Fitting a nanobody to a DUF190 domain protein

A protein surface that mixes leucines with charged side chains poses an awkward chemical problem. The greasy parts are best covered, yet every polar group buried along with them gives up its water and needs a new partner. A largely helical patch on a DUF190 domain-containing protein from Gammaproteobacteria presents this problem to our binder, a 117-residue nanobody.

The target sequence: MKRETVSVVRIYLRESEHLLHRIEKLLREEGKVAGLTVLRAVEGFTGQGEKHSAFLLDLSLDLPLVIEFFDSPERVEQLLALLTAHFDLPHIITWSADRVSA

The starting nanobody: QVQLQESGGGLVQAGGSLRLSCAASGSILSRFSVGWYRQAPGKQRELVAVIYKEFTSYADSVKGRFTISRDNAKNTVYLQMDSLRPEDTAVYYCNADNFRSPDANYWGQGTQVTVSS

Computed backbone of the complex, before any changes:
């Protein structure tokens, strides 16, 4: 069993017409990214108080999303530098974790 | 196995310019994210600039003064450093990372940049 330190990133955003696709284009290299999950929230709000929900039949492009990925601390540093330079992403959190592998 | 060789460092007066080169062998750098880092004595290594595909990013302390670029024909990434300041004095390292592979992260040996006042 191996333990390797990784940085985990979560980006909280509202889906716009092209934002998710544009972020994925940066993160992907010909069919792969190290580990990326897109989570669609049922409900959420930011510090501005406006609530967004996927339960309404009138779905909008502003649905709450979380982009989560992890990789080595060094790779995450470069990816975050690139992401923040090209997108307005005010709600990013990161933390250190151990990846366990056999 | 990728080998990276930095060059172009040296002593320069404040306000001057240097161009660092990071040349690669063993693989094609255009497939990599290439970052320039620097480390001053007693400080942690910091990311200065990175280039990946058509995307670039710079540390706030160097924006407008440093430019990262790539020459795919020469398999080389450059860091053009203009308007140098004494606080830019550090060992500069090139890093190449292939995001598709957990083991494809490579470092050069470093090149010293010294900026005198």
């Amino acid at each position: 069993m191996k333990r390797e330190t990784v940085s985990v990133v979560r980006i909280y955003l509202r889906e716009s017409e092209h934002l998710l696709h544009r972020i994925e284009k940066l993160l992907r290299e010909e069919g792969k990214v190290a580990g990326l999950t897109v989570l669609r929230a049922v409900e959420g709000f930011t510090g501005q108080g406006e609530k967004h929900s996927a339960f309404l039949l009138d779905l909008s492009l502003d649905l709450p999303l979380v982009i989560e990925f992890f990789d080595s601390p060094e790779r995450v540093e470069q990816l975050l530098a690139l992401l923040t330079a090209h997108f307005d992403l005010p709600h990013i959190i990161t933390w250190s974790a151990d990846r366990v592998s056999a | 196995q990728v080998q990276l060789q930095e060059s172009g460092g040296g002593l320069v007066q404040a306000g001057g310019s240097l161009r660092l080169s990071c040349a690669a062998s063993g693989s094609i750098l255009s497939r990599f994210s290439v970052g320039w880092y620097r480390q001053a004595p007693g400080k942690q290594r910091e990311l200065v600039a990175v280039i990946y595909k058509e995307f670039t990013s710079y540390a706030d302390s160097v924006k407008g003064r440093f430019t990262i670029s790539r020459d795919n024909a020469k398999n080389t990434v450059y860091l053009q450093m203009d308007s140098l300041r004494p606080e830019d004095t550090a060992v500069y390292y090139c890093n190449a990372d292939n995001f598709r592979s957990p083991d494809a992260n490579y470092w050069g040996q470093g090149t010293q940049v010294t900026v005198s006042s």

Residues are numbered sequentially along each chain, with no antibody numbering scheme. All structures and effects on binding here are computed, each outcome being a call on a modelled interface rather than a measurement.

At the outset, the binder's CDR2 loop covers target Leu26, Leu82 and His86, while its CDR3 loop reaches target Glu30, Arg75 and Leu79. Between them, target Gln78 hydrogen bonds to binder Ser33, Tyr37 and Asn95. Each variant is built on and compared with the working design, the best one so far.

The first variant pairs p.Tyr52Leu with p.Phe55Met in CDR2, and predicted binding worsens. Binder Tyr52 originally rests against target Leu82, and Phe55 against target Leu26 and His86. With both rings replaced, the variant has no reliable placement on the target. Lost aromatic surface may be to blame, but the two swaps cannot be judged separately.

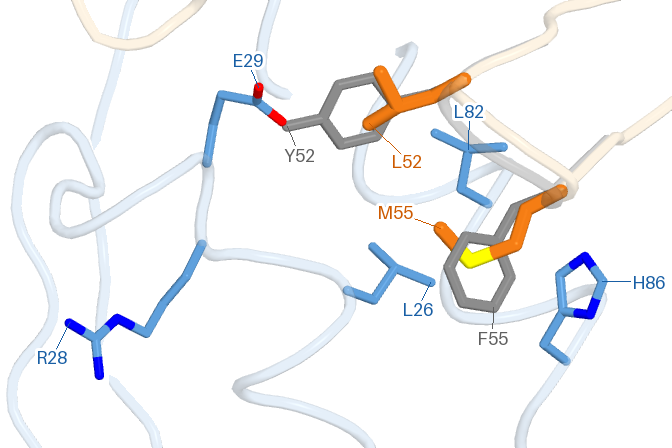
The p.Tyr52Leu and p.Phe55Met variant laid onto the earlier design's pose near target Leu26, Leu82 and His86, with old side chains gray, new ones orange and target residues blue. In every panel, a dashed line is a polar contact in that particular model; a bond that most other predictions lack is treated as absent in the text.

For the p.Phe99Asp variant, the interface is predicted to bind worse. In CDR3, binder Phe99 lies against target Arg75 and Leu79, a natural setting for a flat, nonpolar ring. Aspartate might seem a good partner for the arginine, but it offers the leucine little, and no dependable pose emerges.

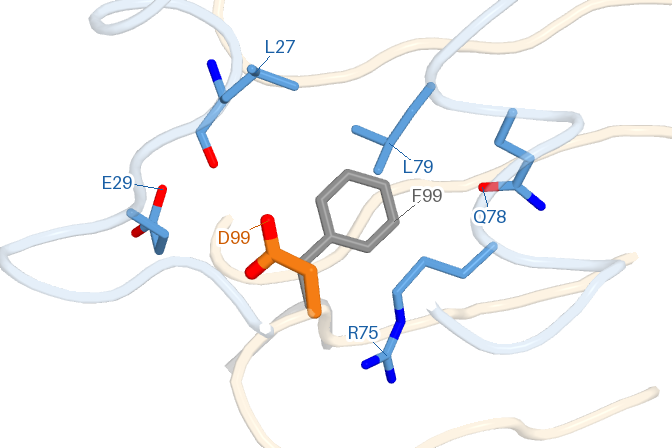
The p.Phe99Asp swap laid onto the earlier pose, near target Arg75, Gln78 and Leu79.

I'd call p.Arg31Thr, in CDR1, a predicted loser for binding. Binder Arg31 has no steady contact with the target, yet the threonine version cannot be placed with confidence. The contacts do not explain this one.

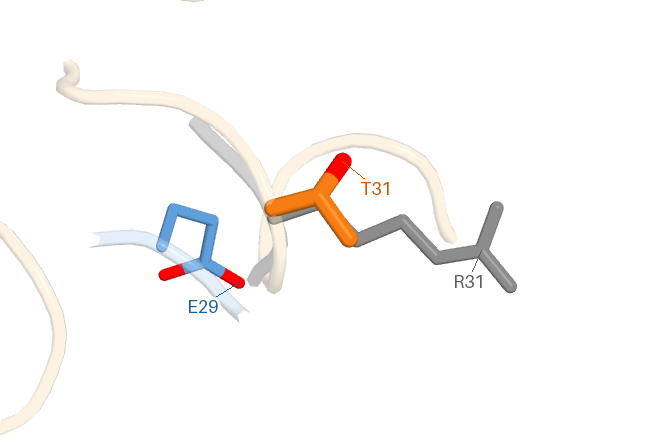
The p.Arg31Thr swap laid onto the earlier pose, near target Glu29.

With p.Ser57Leu and p.Phe99Ile together, the modelled binding verdict is worse. Binder Ser57, in CDR2, nestles against target Ala81 and Leu82 and hydrogen bonds to the Ala81 backbone. Leucine is bulkier and has no hydroxyl, while isoleucine puts a branched chain where the binder's Phe99 ring was. Either could account for the uncertain pose that results.

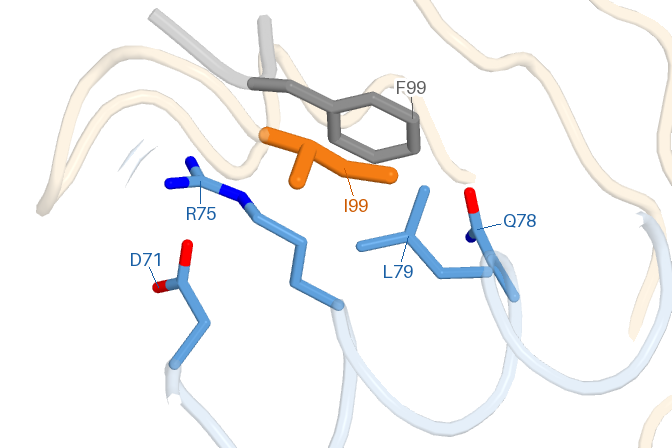
The p.Phe99Ile swap laid onto the earlier pose, near target Asp71, Arg75, Gln78 and Leu79.

The variant combining p.Asn98Arg and p.Phe99Asp is expected to bind worse. Binder Asn98 only grazes target Arg75 to begin with, and the new complex is too uncertain to read. Adding the arginine does not make up for the aspartate in this setting.

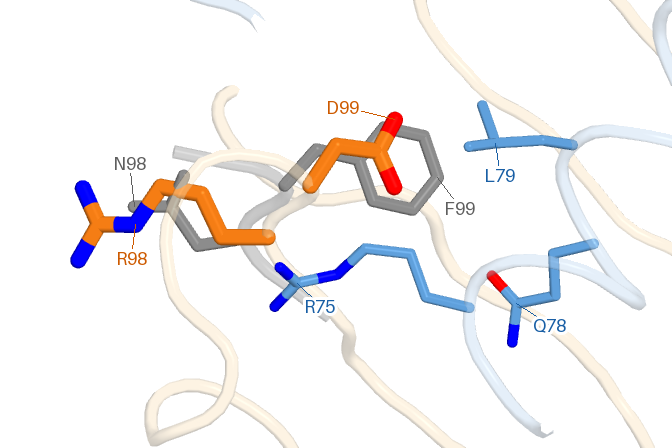
The p.Asn98Arg and p.Phe99Asp swaps laid onto the earlier pose, near target Arg75, Gln78 and Leu79.

Next is p.Phe99Met, which I'd count as a loss for predicted binding. Methionine is nonpolar and flexible, but it yields no convincing pose in place of the ring against target Arg75 and Leu79. In the starting arrangement, greasiness alone appears not to be enough here.

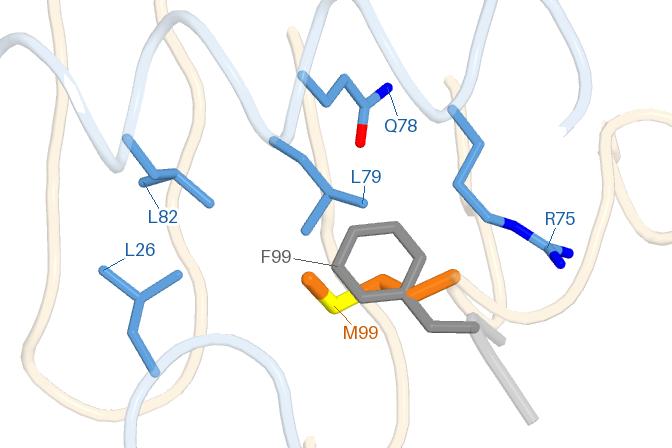
The p.Phe99Met swap laid onto the earlier pose, near target Leu26, Arg75, Leu79 and Leu82.

The verdict on p.Asp97Asn, in CDR3, is that predicted binding holds about steady. Binder Asp97 forms a salt bridge with target Arg75, whereas the neutral asparagine hydrogen bonds to that arginine and leans against it. The charge seems dispensable when a similarly shaped polar group remains. The starting sequence is still the working design.

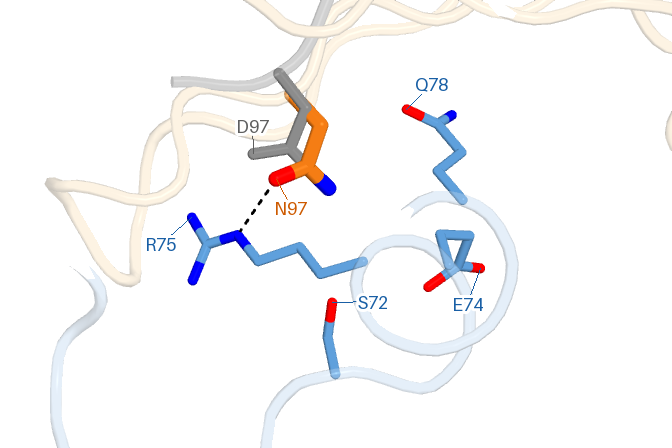
The p.Asp97Asn swap beside target Glu74, Arg75 and Gln78.

When p.Asp97Asn is combined with p.Phe99Asp, the interface is predicted to bind better. Binder Asn97 replaces the salt bridge with hydrogen bonds to target Arg75 and Gln78, and also rests against Arg75. Binder Asp99 leaves the ring's old site and lies against target Glu29, an unpromising meeting of like charges. Elsewhere, binder Asn105 gains a hydrogen bond to target Glu74, and the backbone of binder Ser101 loses its bond to target Arg75.

Alone, one of these swaps is neutral and the other harmful, so the gain belongs to the pair. Perhaps removing the binder's charge at 97 lets CDR3 accept one at 99 and settle differently. Both swaps enter the working design.

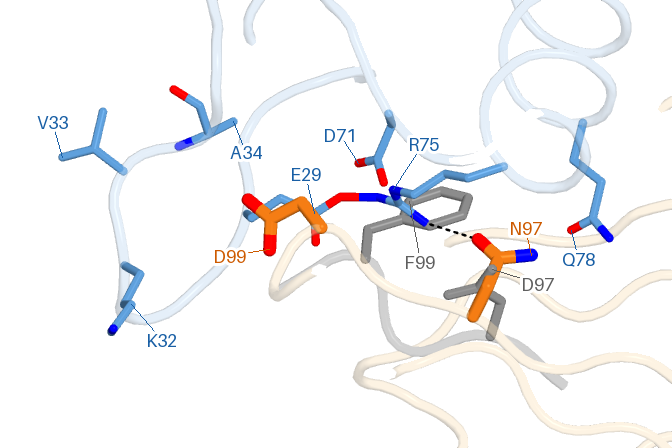
The p.Asp97Asn and p.Phe99Asp swaps among target Glu29, Lys32, Arg75 and Gln78.

I'd call p.Glu54Gly with p.Asn98Tyr a heavy loser for predicted binding. At this stage binder Glu54, in CDR2, makes a salt bridge with target Lys25, and binder Asn98 brushes target Glu29, Asp71 and Arg75. The variant has no trustworthy pose. Glycine removes the bridge and may loosen the loop, while tyrosine could crowd a charged corner.

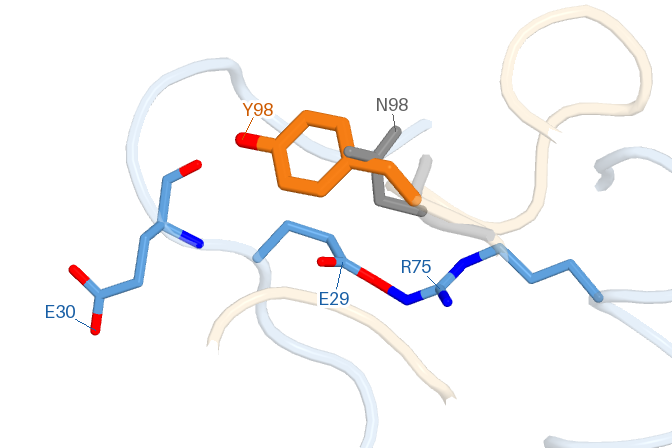
The p.Asn98Tyr swap laid onto the earlier pose, near target Glu29, Glu30 and Arg75.

For p.Tyr52Leu on its own, the computed verdict is improved binding. In the working design, binder Tyr52 hydrogen bonds to target Glu29 and touches Leu79 and Leu82. Leucine keeps the Leu82 contact and meets target Glu30. Next door, binder Lys53 gives up hydrogen bonds to the backbone of target Lys25 and Arg28 and also settles against Glu30.

A smaller nonpolar side chain may seat CDR2 more comfortably, even at the cost of hydrogen bonds. The first variant also contained this swap, but with a second change and a different CDR3. This time it is carried forward.

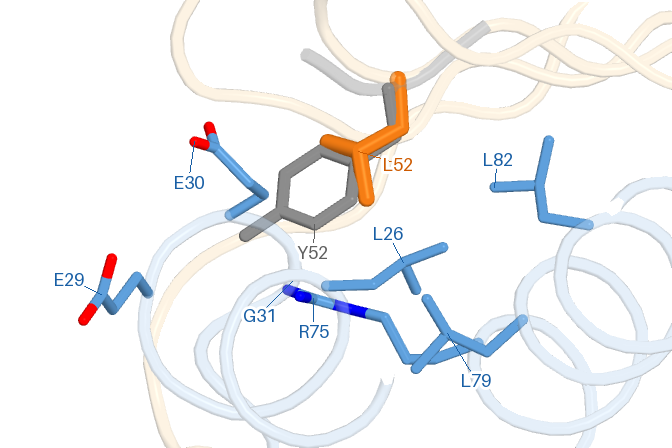
The p.Tyr52Leu swap among target Leu26, Glu29, Glu30, Leu79 and Leu82.

The p.Arg100Asn variant is predicted to bind about the same. Binder Arg100, in CDR3, now lies against target Ala34. Asparagine preserves that contact and adds a hydrogen bond to the backbone of target Lys32, suggesting that the long, charged side chain is unnecessary. The swap is not kept.

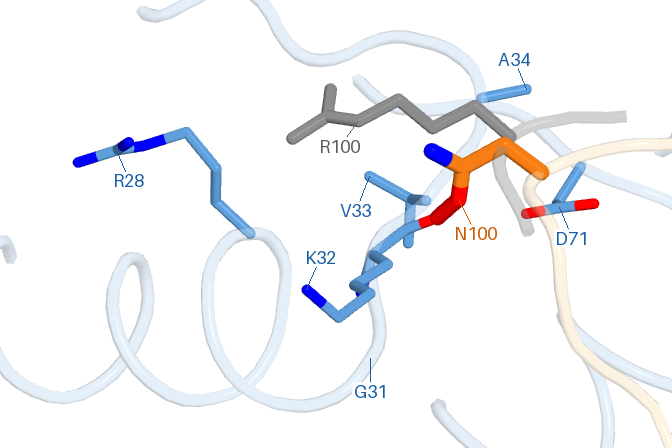
The p.Arg100Asn swap beside target Lys32, Val33 and Ala34.

Taken together, p.Ser33Gly and p.Asn105Glu are a large predicted loss for binding. Binder Ser33, in CDR1, hydrogen bonds to target Gln78, and binder Asn105, in CDR3, to target Glu74. Glycine deletes the hydroxyl, and glutamate would bring a negative charge up to another. Both are plausible reasons why the pose becomes unreliable.

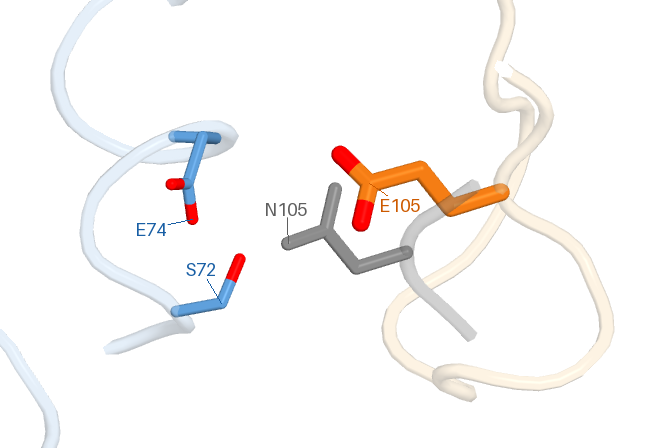
The p.Asn105Glu swap near target Ser72 and Glu74.

For p.Leu52His plus p.Pro102Gly, modelled binding worsens. Histidine keeps the leucine's contact with target Leu82 and hydrogen bonds to the backbone of target Leu26, but loses Glu30, as does binder Lys53. In CDR3, glycine only skims target Glu4, where proline sat against it. Binder Ser33 gains a hydrogen bond to target Arg75, while binder Asn97 loses its bonds to Arg75 and Gln78. The new bonds seem a poor trade, whichever swap drives the shift.

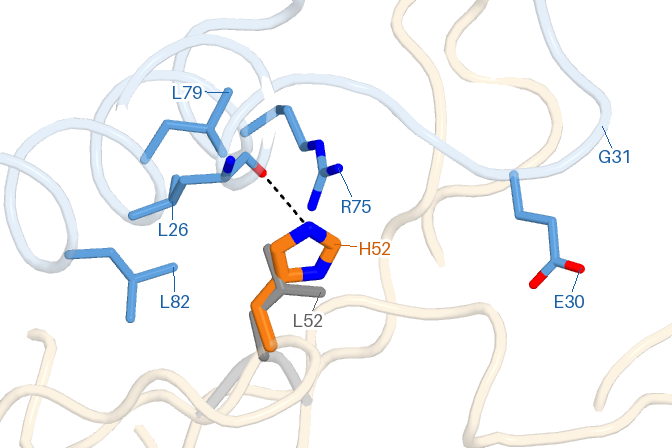
The p.Leu52His swap among target Leu26, Glu30, Leu79 and Leu82.

The variant carrying p.Ser33Val and p.Phe55Glu is expected to bind worse. Valine still touches target Gln78 but cannot supply the serine's hydrogen bond. Glutamate touches target His86 and hydrogen bonds to it, but gives up the ring's contact with target Leu26. One swap puts a greasy group by a polar partner and the other withdraws cover from a greasy one, so either may be costly.

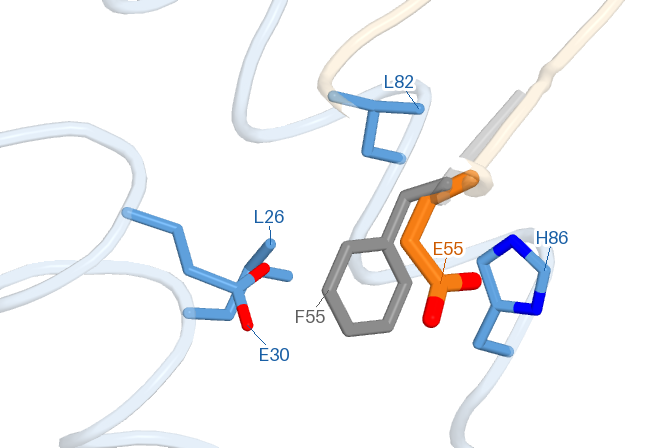
The p.Phe55Glu swap near target Leu26, Glu30, Leu82 and His86.

I'd call p.Asn98Arg with p.Arg100Ser a big winner for predicted binding. Binder Asn98 by now has a backbone hydrogen bond to target Arg75, whereas the new arginine only lightly touches target Gly31, Lys32 and Arg75. Serine retains the old Arg100 contact with target Ala34. Binder Asp99 comes to rest against target Lys32, and binder Pro102 leaves target Glu4.

Lysine is a chemically agreeable neighbor for aspartate, and moving the loop's arginine may help CDR3 adopt this fit. Still, the contacts hardly explain so large a gain, and neither swap can claim it alone. Both join the working design.

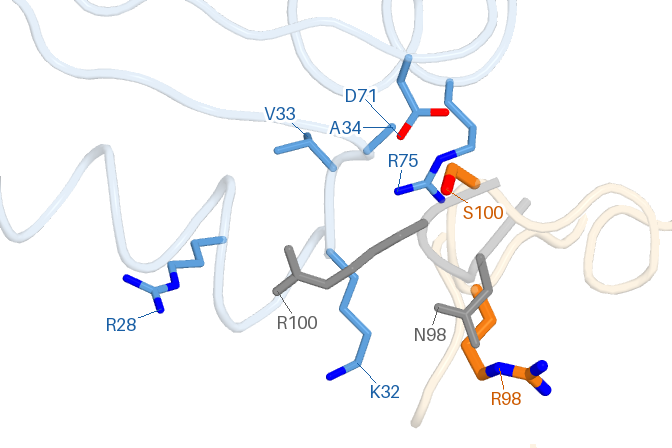
The p.Asn98Arg and p.Arg100Ser swaps near target Lys32, Ala34, Asp71 and Arg75.

With p.Phe55Met and p.Ser101Asp, the predicted binding verdict is much worse. Methionine touches target Leu26 and His86 just as phenylalanine does, and binder position 101, in CDR3, has no steady target contact before or after. The contacts leave the drop unexplained, though a poorer fit at 55 or extra negative charge in the loop could contribute.

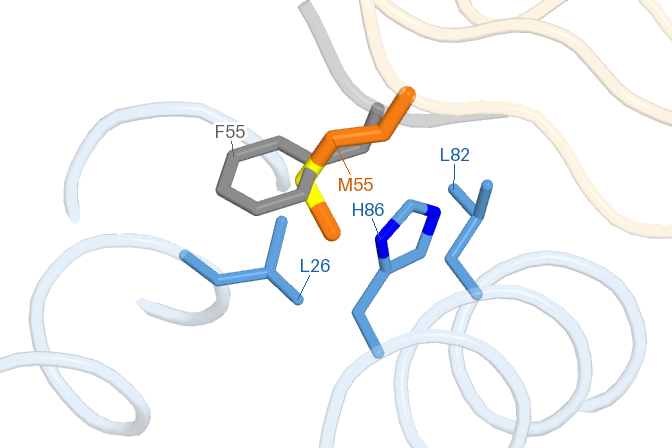
The p.Phe55Met swap beside target Leu26, Leu82 and His86.

For the p.Glu54Leu and p.Phe55Met variant, the interface is predicted to bind worse. Binder Glu54 no longer has a steady target partner, and leucine finds none either. Methionine again reaches target Leu26 and His86, so the contacts offer no clear cause. Every variant with this methionine fares worse, which hints that the rigid ring matters, but it is never tested alone.

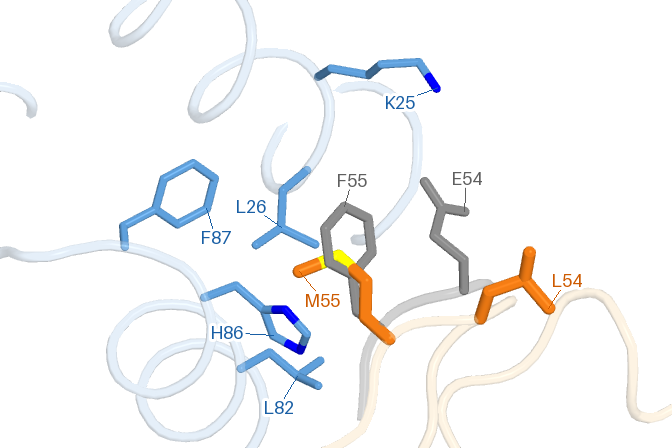
The p.Glu54Leu and p.Phe55Met swaps near target Lys25, Leu26, Leu82 and His86.

The best design overall carries p.Tyr52Leu, p.Asp97Asn, p.Asn98Arg, p.Phe99Asp and p.Arg100Ser. It is predicted to bind far better than the start, with moderate confidence in the modelled interface.

The final nanobody: QVQLQESGGGLVQAGGSLRLSCAASGSILSRFSVGWYRQAPGKQRELVAVILKEFTSYADSVKGRFTISRDNAKNTVYLQMDSLRPEDTAVYYCNANRDSSPDANYWGQGTQVTVSS

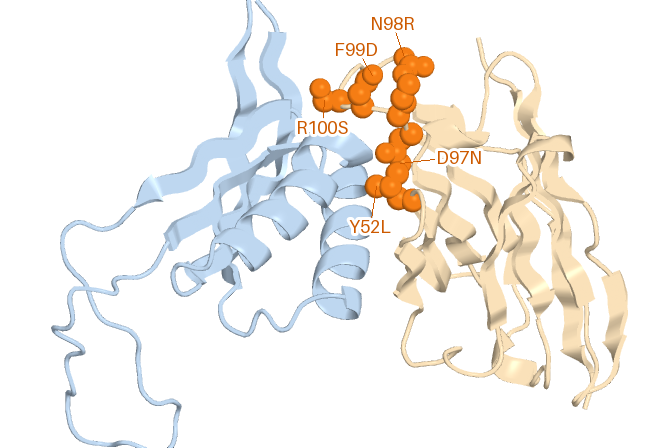
The whole final complex, with the target pale blue, the binder pale orange and side chains that differ from the start as orange spheres.

What the predictions favor for this target is a polar center with nonpolar cover beside it. Target Gln78 is met by hydrogen-bonding side chains at binder Ser33, Tyr37, Asn95 and Asn97, with Tyr37 also reaching target Glu77 and Asn97 reaching Arg75. Binder Leu47 lies against target Glu77 and Gln78, Val50 and a compact Leu52 cover target Leu82, and the Phe55 ring spans target Leu26 and His86. Binder Ser57 bonds to the backbone of target Ala81, and the backbone of binder Thr56 to target His86. Several of these positions are never varied, so their roles rest on the modelled structure alone.

In CDR3, the predictions favor a combination: neutral Asn97, Arg98, Asp99 beside target Lys32, and a small Ser100 against target Ala34. They argue against replacing the binder's Phe99 while its Asp97 remains and, less firmly because those swaps come in pairs, against removing the binder's Ser33 hydroxyl or Phe55 ring, or putting an acid opposite target Glu74. They also favor judging each swap with its neighbors, since a side chain that costs predicted binding in one setting can belong to the best design in another.